# Substitutions in a minibinder against Lactiplantibacillus prophage P1 protein 7

The starting design is a 66-residue minibinder that lays two helices against prophage P1 protein 7 from Lactiplantibacillus.

Target sequence: MDRVKDIVKAIVNRYHTADPFVIAEKLNIQVEWCDFWAMPLGKNAYDNKEPIILLNNSIKHTPTQYFILGHELGHVIFHEGLIGYYTSVKHGHSKFEREADEFSVGLMGMLFIEENGHIPYSYRELAHQYGVPSDIDD

Starting design: SPEKEERDFYIDLALDFVYKVKDAGGDAPPEAKILARFYVKAIVDALRESGEPDDLAFAKEVEKIL

Backbone model:
Amino acid sequence: MDRVKDIVKAIVNRYHTADPFVIAEKLNIQVEWCDFWAMPLGKNAYDNKEPIILLNNSIKHTPTQYFILGHELGHVIFHEGLIGYYTSVKHGHSKFEREADEFSVGLMGMLFIEENGHIPYSYRELAHQYGVPSDIDD
Amino acid sequence: SPEKEERDFYIDLALDFVYKVKDAGGDAPPEAKILARFYVKAIVDALRESGEPDDLAFAKEVEKIL
């Protein structure tokens, strides 16, 4: 049912924070800042089968770095941890992107509570503080 | 309303954490206990802000979890 929601719960329960930079450190996932062109804003890469998250320098020190890291973490944590599951799921590429977005939105809401001490009043607060795109809820 | 649905989504996530800390009791790490109390306050404040009778009743229940 709410598989993405369950994974957000599991992450926060395990690491006691929703900060995606802290979560990456606790998972020993290397996060590197790279000079790309305008796109991509973030990407998974692999070095000897170990995941590395690459973030575009263009979003460094902006709210968007949080949403994008959360999205890439979603791919690593949610999809890579299901290697056997991947072999049975074909044509799920757009599904994985939606799940990564949903994971990041859930994580950013929890981080908002952690940093601000209250439930977000609207997506506008998440967009402002963490770069959540305005069209993600479609 | 969409705003209430968004609120309730995050309340559910935070409340799950709170119950996990409650169930762990004395075994919960100190940082988890601090975050759980922080989540309780955030949930209670949001529920009281609505003023709805069901939300007010639920806020009282949430205050008792920890």
């Amino acid at each position: 049912m709410d598989r993405v929601k369950d994974i957000v719960k599991a992450i926060v329960n395990r690491y006691h924070t929703a900060d995606p930079f802290v979560i990456a450190e606790k998972l020993n996932i290397q996060v590197e800042w790279c000079d790309f062109w305008a796109m991509p804003l973030g990407k998974n890469a692999y070095d000897n089968k170990e995941p590395i998250i690459l973030l575009n320098n263009s979003i460094k020190h902006t709210p968007t770095q949080y949403f994008i890291l959360g999205h890439e973490l979603g791919h690593v944590i949610f999809h890579e941890g299901l290697i056997g599951y991947y072999t049975s799921v074909k044509h799920g590429h757009s599904k994985f992107e939606r799940e990564a977005d949903e994971f990041s939105v859930g994580l950013m809401g929890m981080l908002f509570i952690e940093e601000n001490g209250h439930i977000p009043y609207s997506y506008r607060e998440l967009a402002h503080q963490y770069g959540v795109p305005s069209d993600i809820d479609d | 309303s969409p705003e209430k649905e968004e609120r309730d989504f995050y309340i559910d996530l935070a409340l799950d954490f709170v119950y996990k800390v409650k169930d762990a009791g004395g075994d919960a790490p100190p940082e988890a206990k601090i975050l759980a109390r922080f989540y309780v306050k955030a949930i209670v404040d949001a529920l009281r802000e609505s003023g709805e009778p069901d939300d007010l009743a639920f806020a009282k229940e949430v205050e008792k979890i920890l």

Binder helix 1 runs along the target's N-terminal helix, from K5 to N13, and also reaches a second target helix around G106 and M110. The binder's connecting loop and helix 2 cover target H16, and helix 2 continues past target I113 and E114 to the loop bearing H118 and I119.

All structures here are computed, so every effect on binding is a prediction rather than a measurement. Each round makes one substitution in the running best, which at first is the starting design.

## Round 1: A42V

Binder A42, in helix 2, rests against target H118. For binding to the target, A42V is predicted to be neutral, and alanine stays. Valine keeps H118 and adds target I113 and G117, but elsewhere binder Y10 loses its hydrogen bond to the target backbone and binder D12 its salt bridge to target K5. These changes may offset one another.

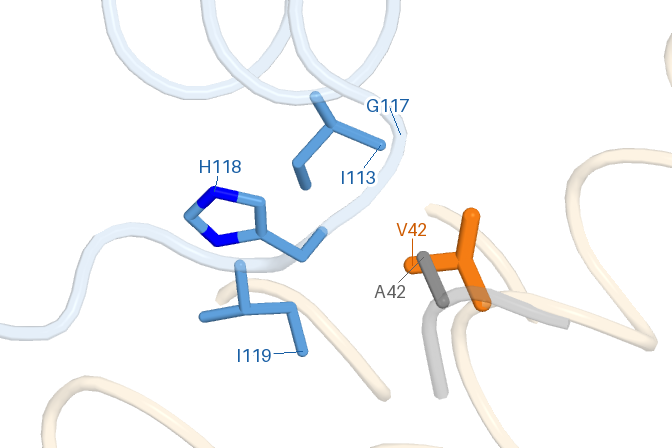
Close-up of A42V, with the old side chain in gray, the new one in orange and target I113, G117, H118 and I119 in blue. Each close-up shows one of several predicted models, with close polar atoms joined by dashes; a bond that most other predictions lack is treated as absent in the text.

## Round 2: L13D

Binder L13, in helix 1, sits among target K5, V8, K9 and M110. Modelled binding of the L13D variant shows a loss relative to the running best, so leucine is retained. The variant cannot be placed reliably on the target. Despite the nearby lysines, this site probably calls for a nonpolar group, and a carboxylate would be costly to bury beside valine and methionine.

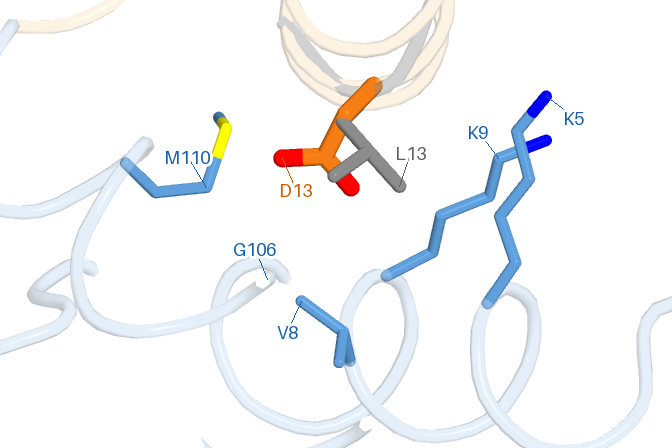
L13D laid onto the earlier design's pose, with target K5, V8, K9, G106 and M110.

## Round 3: D12Y

Binder D12, in helix 1, lies against target K5 and forms salt bridges with both K5 and K9. In the D12Y variant, the binder's predicted hold on the target is weaker, and the substitution is dropped. No dependable bound arrangement emerges. A likely cause is the loss of charge pairing, which a neutral aromatic ring cannot supply to the two lysines.

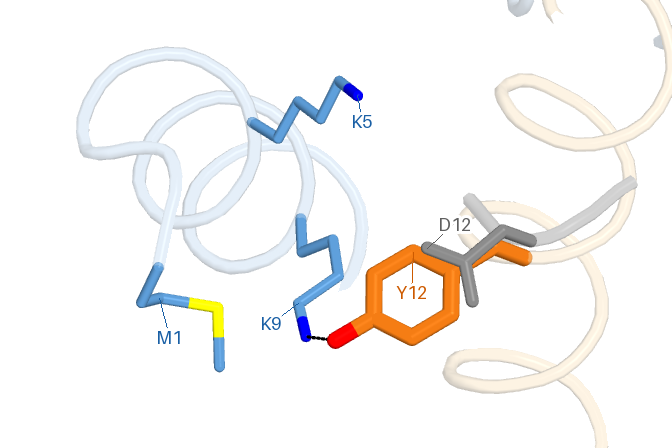
D12Y beside target M1, K5 and K9.

## Round 4: D16E

One turn further along helix 1, binder D16 touches target K9 and hydrogen-bonds to target N13. After D16E, the binder is expected to show a large loss in affinity relative to the running best, so aspartate stays. The variant's placement is uncertain. Because the charge is conserved, reach is the likelier problem: an extra methylene may carry the carboxylate past its hydrogen-bonding position.

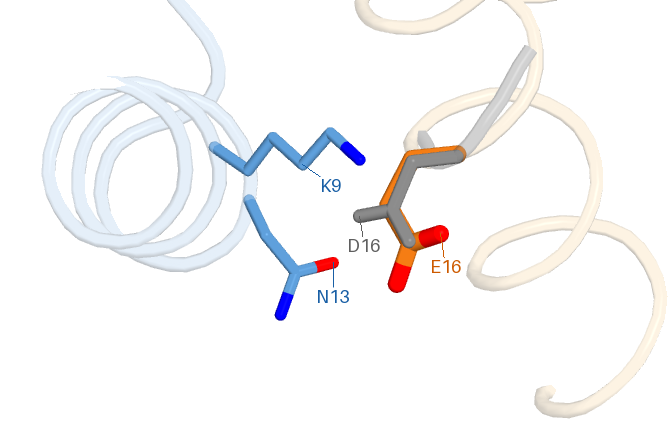
D16E beside target K9 and N13.

## Round 5: Y10N

Binder Y10, in helix 1, nestles against target G106, G109, I119, P120 and L126 and hydrogen-bonds to the backbone of V105. Y10N greatly weakens predicted affinity for the target and is not kept. The model settles on no trustworthy pose. Target glycines leave room for a broad ring to lie close to their helix, and a short, polar asparagine probably can neither fill that space nor reach the same backbone partner.

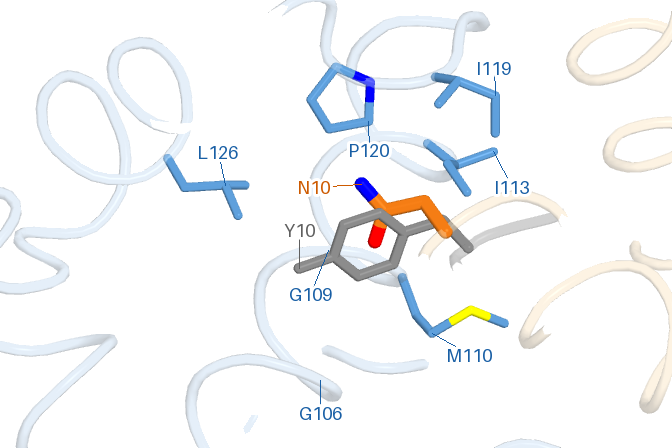
Y10N with target G106, G109, M110, I113, I119, P120 and L126.

## Round 6: F9E

Binder F9, in helix 1, leans on target K5 and G106. For binding to the target, F9E is predicted to be strongly detrimental, and phenylalanine remains. The new contacts cannot be assigned with confidence. Glutamate could in principle pair with the lysine, but the result suggests that covering its aliphatic stem and the adjacent surface matters more here.

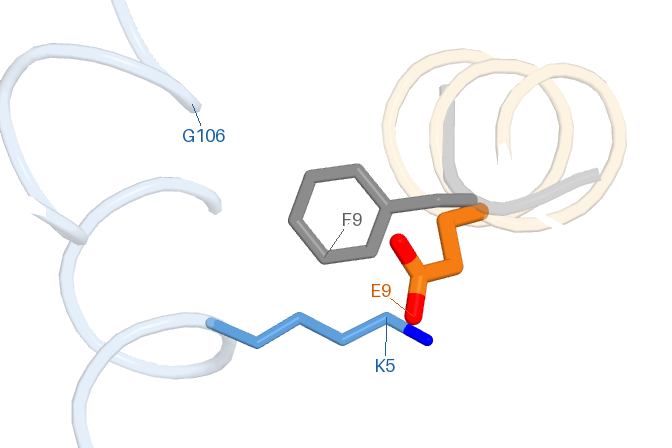
F9E laid onto the earlier design's pose, with target K5 and G106.

## Round 7: A32Q

Binder A32, early in helix 2, presents its methyl group to target H16. When binding is computed for the A32Q variant, the result is a large loss relative to the running best, which stays unchanged. No reliable complex is obtained. Binder P29, E31 and L35 also surround this histidine, so there may be too little room for glutamine.

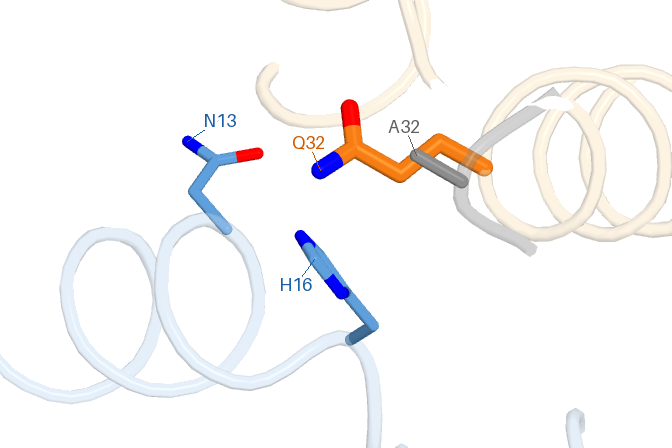
A32Q beside target N13 and H16.

## Round 8: L13W

Binder L13 spans two target helices, touching K5, V8 and K9 on one and M110 on the other. In the L13W variant, the modelled hold on the target is much weaker, so leucine again stays. The variant has no well-defined position on the target. Taken with L13D, this suggests that nonpolar character is not sufficient, and that an indole is too bulky for the site.

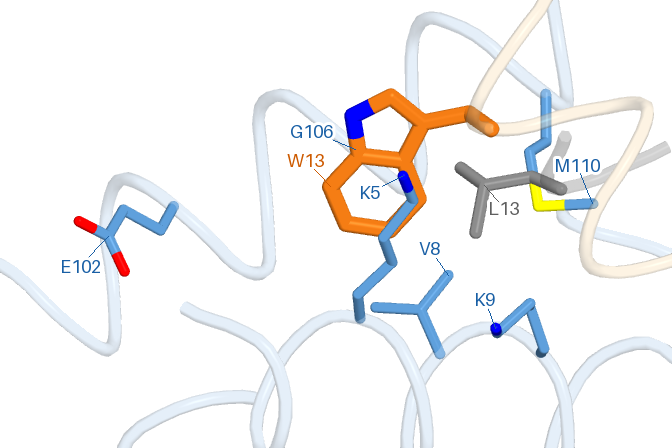
L13W among target K5, V8, K9, E102, G106 and M110.

## Round 9: A32I

Here the small binder A32, which abuts target H16, becomes a branched hydrophobic residue. After A32I, the binder is expected to lose much affinity relative to the running best, and alanine is retained. The bound geometry is unresolved. Since polar glutamine and nonpolar isoleucine both fare badly, added size is the simplest shared explanation.

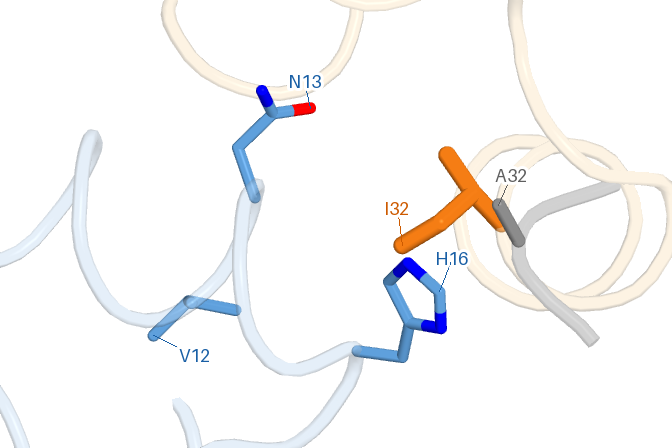
A32I beside target V12, N13 and H16.

## Round 10: E3D

Binder E3, near the start of helix 1, only grazes target Y121. E3D leaves predicted affinity for the target about as it is and is not carried forward. Aspartate makes the same marginal contact. Shortening an acidic side chain at the rim of the interface probably changes little that the target senses.

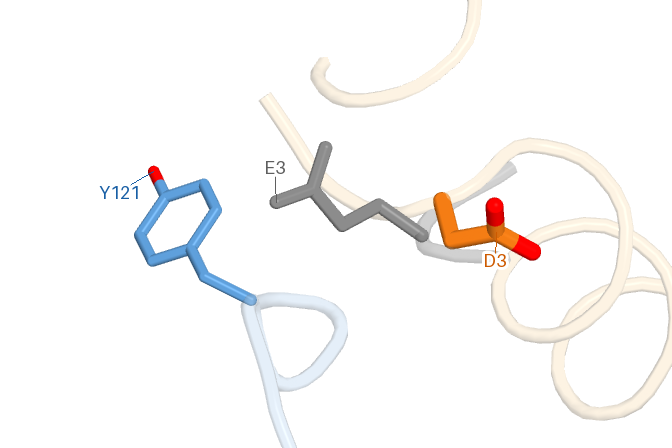
E3D near target Y121.

## Round 11: K20N

Binder K20, late in helix 1, lies against target N13 without hydrogen-bonding to it. For binding to the target, K20N is predicted to be beneficial, and this variant becomes the running best. Asparagine keeps the contact and adds a hydrogen bond to N13, although binder Y10 loses its contact with target G106. The gain plausibly comes from matching one amide with another, using a short side chain that has less flexibility to give up than lysine.

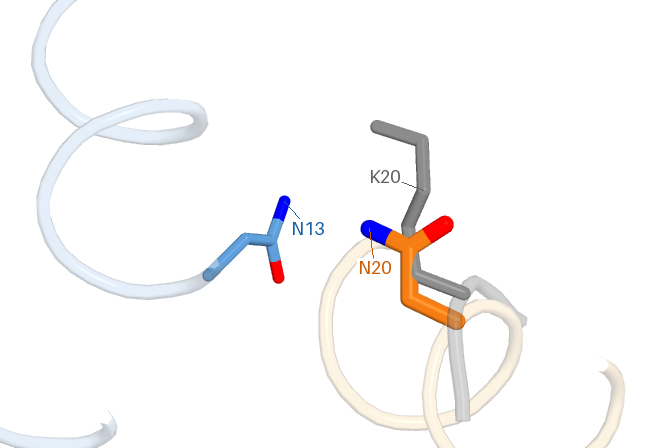
K20N beside target N13.

## Round 12: L35Q

Binder L35, in helix 2, contacts target H16 and E114. Computed binding of the L35Q variant shows a large loss relative to the running best, and the substitution is discarded. Glutamine loses H16 and only brushes E114, which suggests that leucine's nonpolar bulk helps seat this part of the helix. Elsewhere, binder E6 comes close to target D137, and repulsion between these acids may add to the penalty.

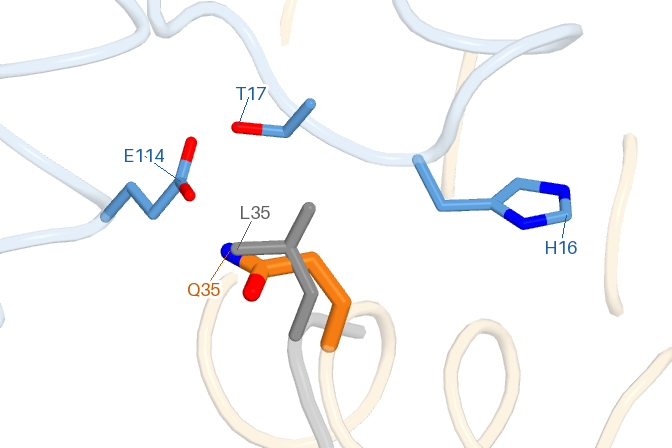
L35Q with target H16, T17 and E114.

## Round 13: L13I

In the running best, binder L13 touches target K5, K9 and M110. In the L13I variant, the predicted hold on the target is much stronger, and the substitution joins K20N in the running best.

Isoleucine keeps those partners and also reaches target V8. Binder Y10 gains target M110 and binder Y39 gains target V12, while binder N20 packs less closely against target N13. Branching nearer the backbone may let the surrounding nonpolar surfaces fit more snugly, without the charge of aspartate or the bulk of tryptophan. Leucine also reaches V8 in the starting design, so that contact alone is unlikely to explain the size of the gain.

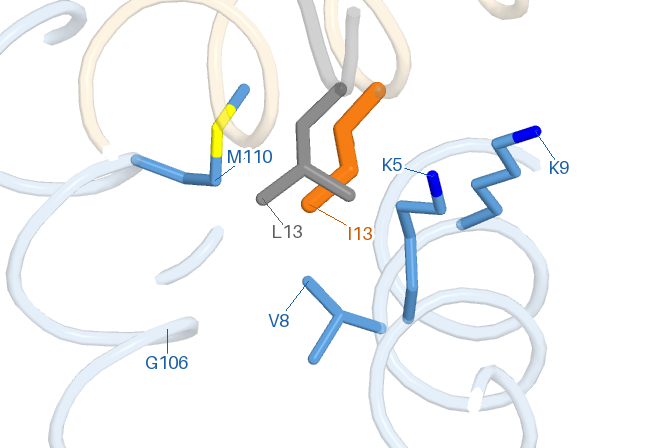
L13I among target K5, V8, K9, G106 and M110.

## Round 14: I13W

Binder I13 now occupies the site lined by target K5, V8, K9 and M110. After I13W, the binder is expected to show a steep loss in affinity relative to the running best, so isoleucine stays. No convincing pose is found. The result agrees with L13W and supports the inference that the site has a firm size limit.

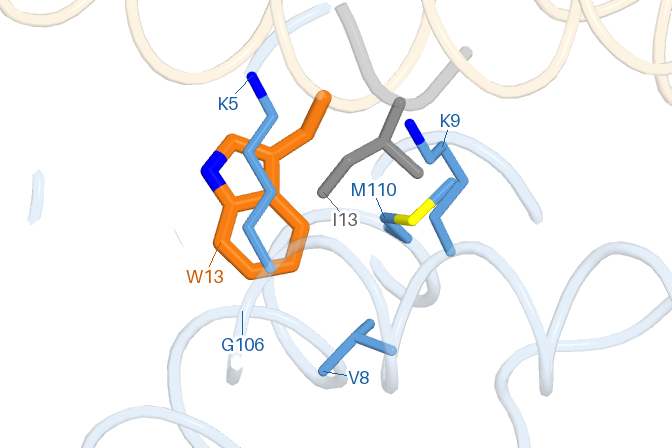
I13W among target K5, V8, K9, G106 and M110.

## Round 15: E49K

Binder E49, late in helix 2, makes only glancing contact with target Y121. E49K leaves computed affinity essentially unchanged, and glutamate is retained. Lysine likewise just skims the tyrosine. Tolerance of a full charge reversal suggests that this position is mostly exposed to solvent and contributes little.

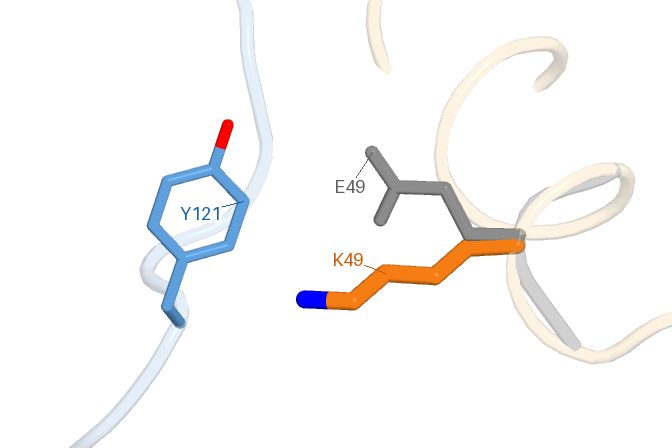
E49K near target Y121.

## Round 16: E6M

Binder E6, in helix 1, touches target Y123. For binding to the target, E6M is predicted to be beneficial, and the running best becomes K20N+L13I+E6M.

Methionine keeps Y123 and extends to target P120, S122 and L126. Binder Y10 regains its hydrogen bond to the backbone of target V105, and binder N20 again fits closely against target N13. Packing is lost between binder I11 and target I119, and between binder D12 and target K5. A flexible, nonpolar side chain probably suits this patch of proline, tyrosine and leucine better than a carboxylate does.

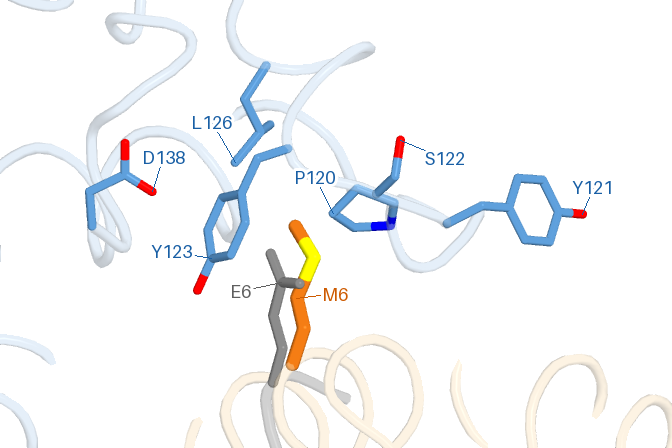
E6M with target P120, Y121, S122, Y123, L126 and D138.

## Round 17: A14P

Binder A14, in the middle of helix 1, scarcely reaches target M110. Modelled binding of the A14P variant shows a large loss relative to the running best, so alanine remains. Proline sits more closely against M110 and binder I11 recovers target I119, but binder R7 and Y10 both lose that residue. Proline lacks the backbone NH needed for helical hydrogen bonding, so it probably distorts the helix that carries much of the interface.

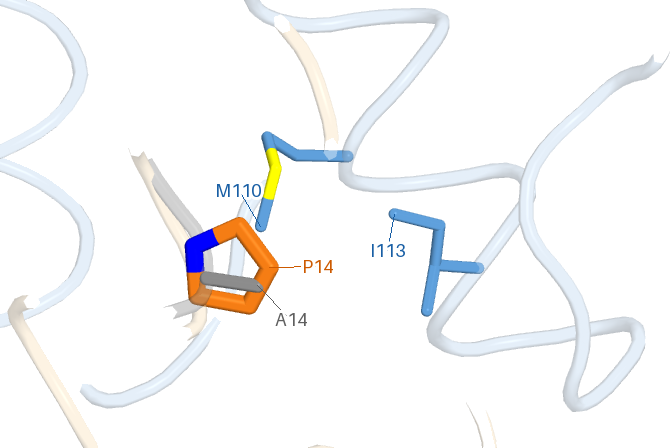
A14P beside target M110 and I113.

## Round 18: E31R

Binder E31, early in helix 2, lies against target H16 and hydrogen-bonds to it. In the E31R variant, the predicted hold on the target is about the same, and glutamate is kept. Arginine instead hydrogen-bonds to the backbone of H16 and forms a salt bridge with target E114. One set of polar contacts appears to replace another of similar value.

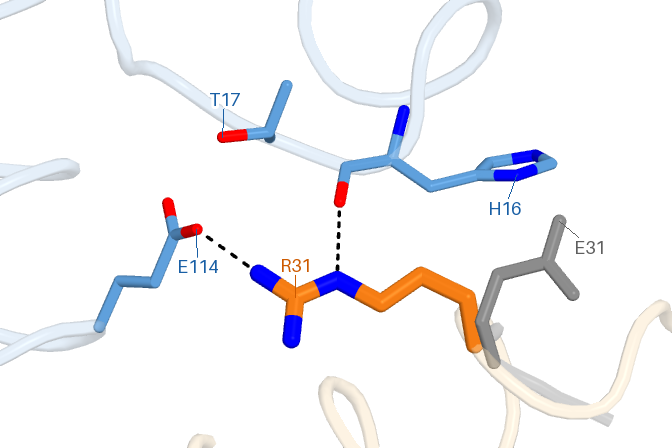
E31R with target H16, T17 and E114.

## E6M+L13I+K20N and the target's preferences

The best design of the series is E6M+L13I+K20N. It is predicted to bind far better than the starting design, and its interface is modelled with confidence.

Final design: SPEKEMRDFYIDIALDFVYNVKDAGGDAPPEAKILARFYVKAIVDALRESGEPDDLAFAKEVEKIL

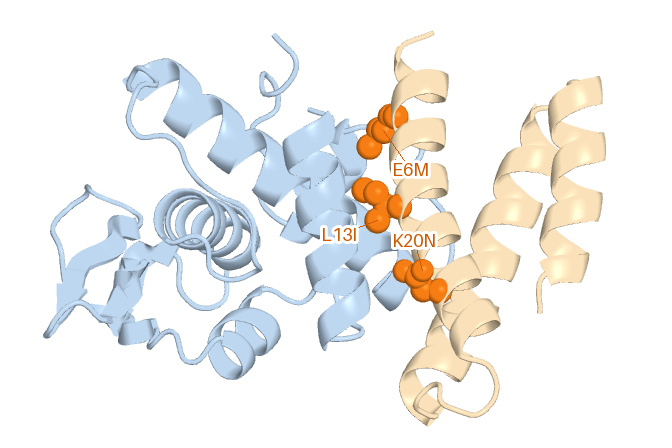
The whole final complex, with the target in pale blue, the binder in pale orange and the side chains changed by E6M+L13I+K20N as orange spheres.

The predictions favor a binder whose helix 1 offers a closely fitted, largely nonpolar face. Isoleucine is the best residue tried at binder position 13, between target V8 and M110, and methionine is preferred to glutamate at position 6, against target P120, Y123 and L126. Aromatic rings are favored at positions 9 and 10, where tyrosine both covers the target's glycines and hydrogen-bonds to its backbone.

Beside that face, the predictions favor short polar side chains: aspartate at binder position 12 for target K5 and K9, and aspartate at 16 and asparagine at 20 for target N13. On helix 2, they favor a small alanine at 32 and a nonpolar leucine at 35 around target H16. Binder positions 3, 31, 42 and 49 accept the substitutions tried without a clear gain, even where new contacts form.

The changes predicted to weaken binding, and so best avoided, are a carboxylate at binder position 9 or 13, excess bulk at 13 or 32, an amide in place of the packing side chain at 10 or 35, loss of the acid at 12, a longer acid at 16, and proline in the middle of helix 1.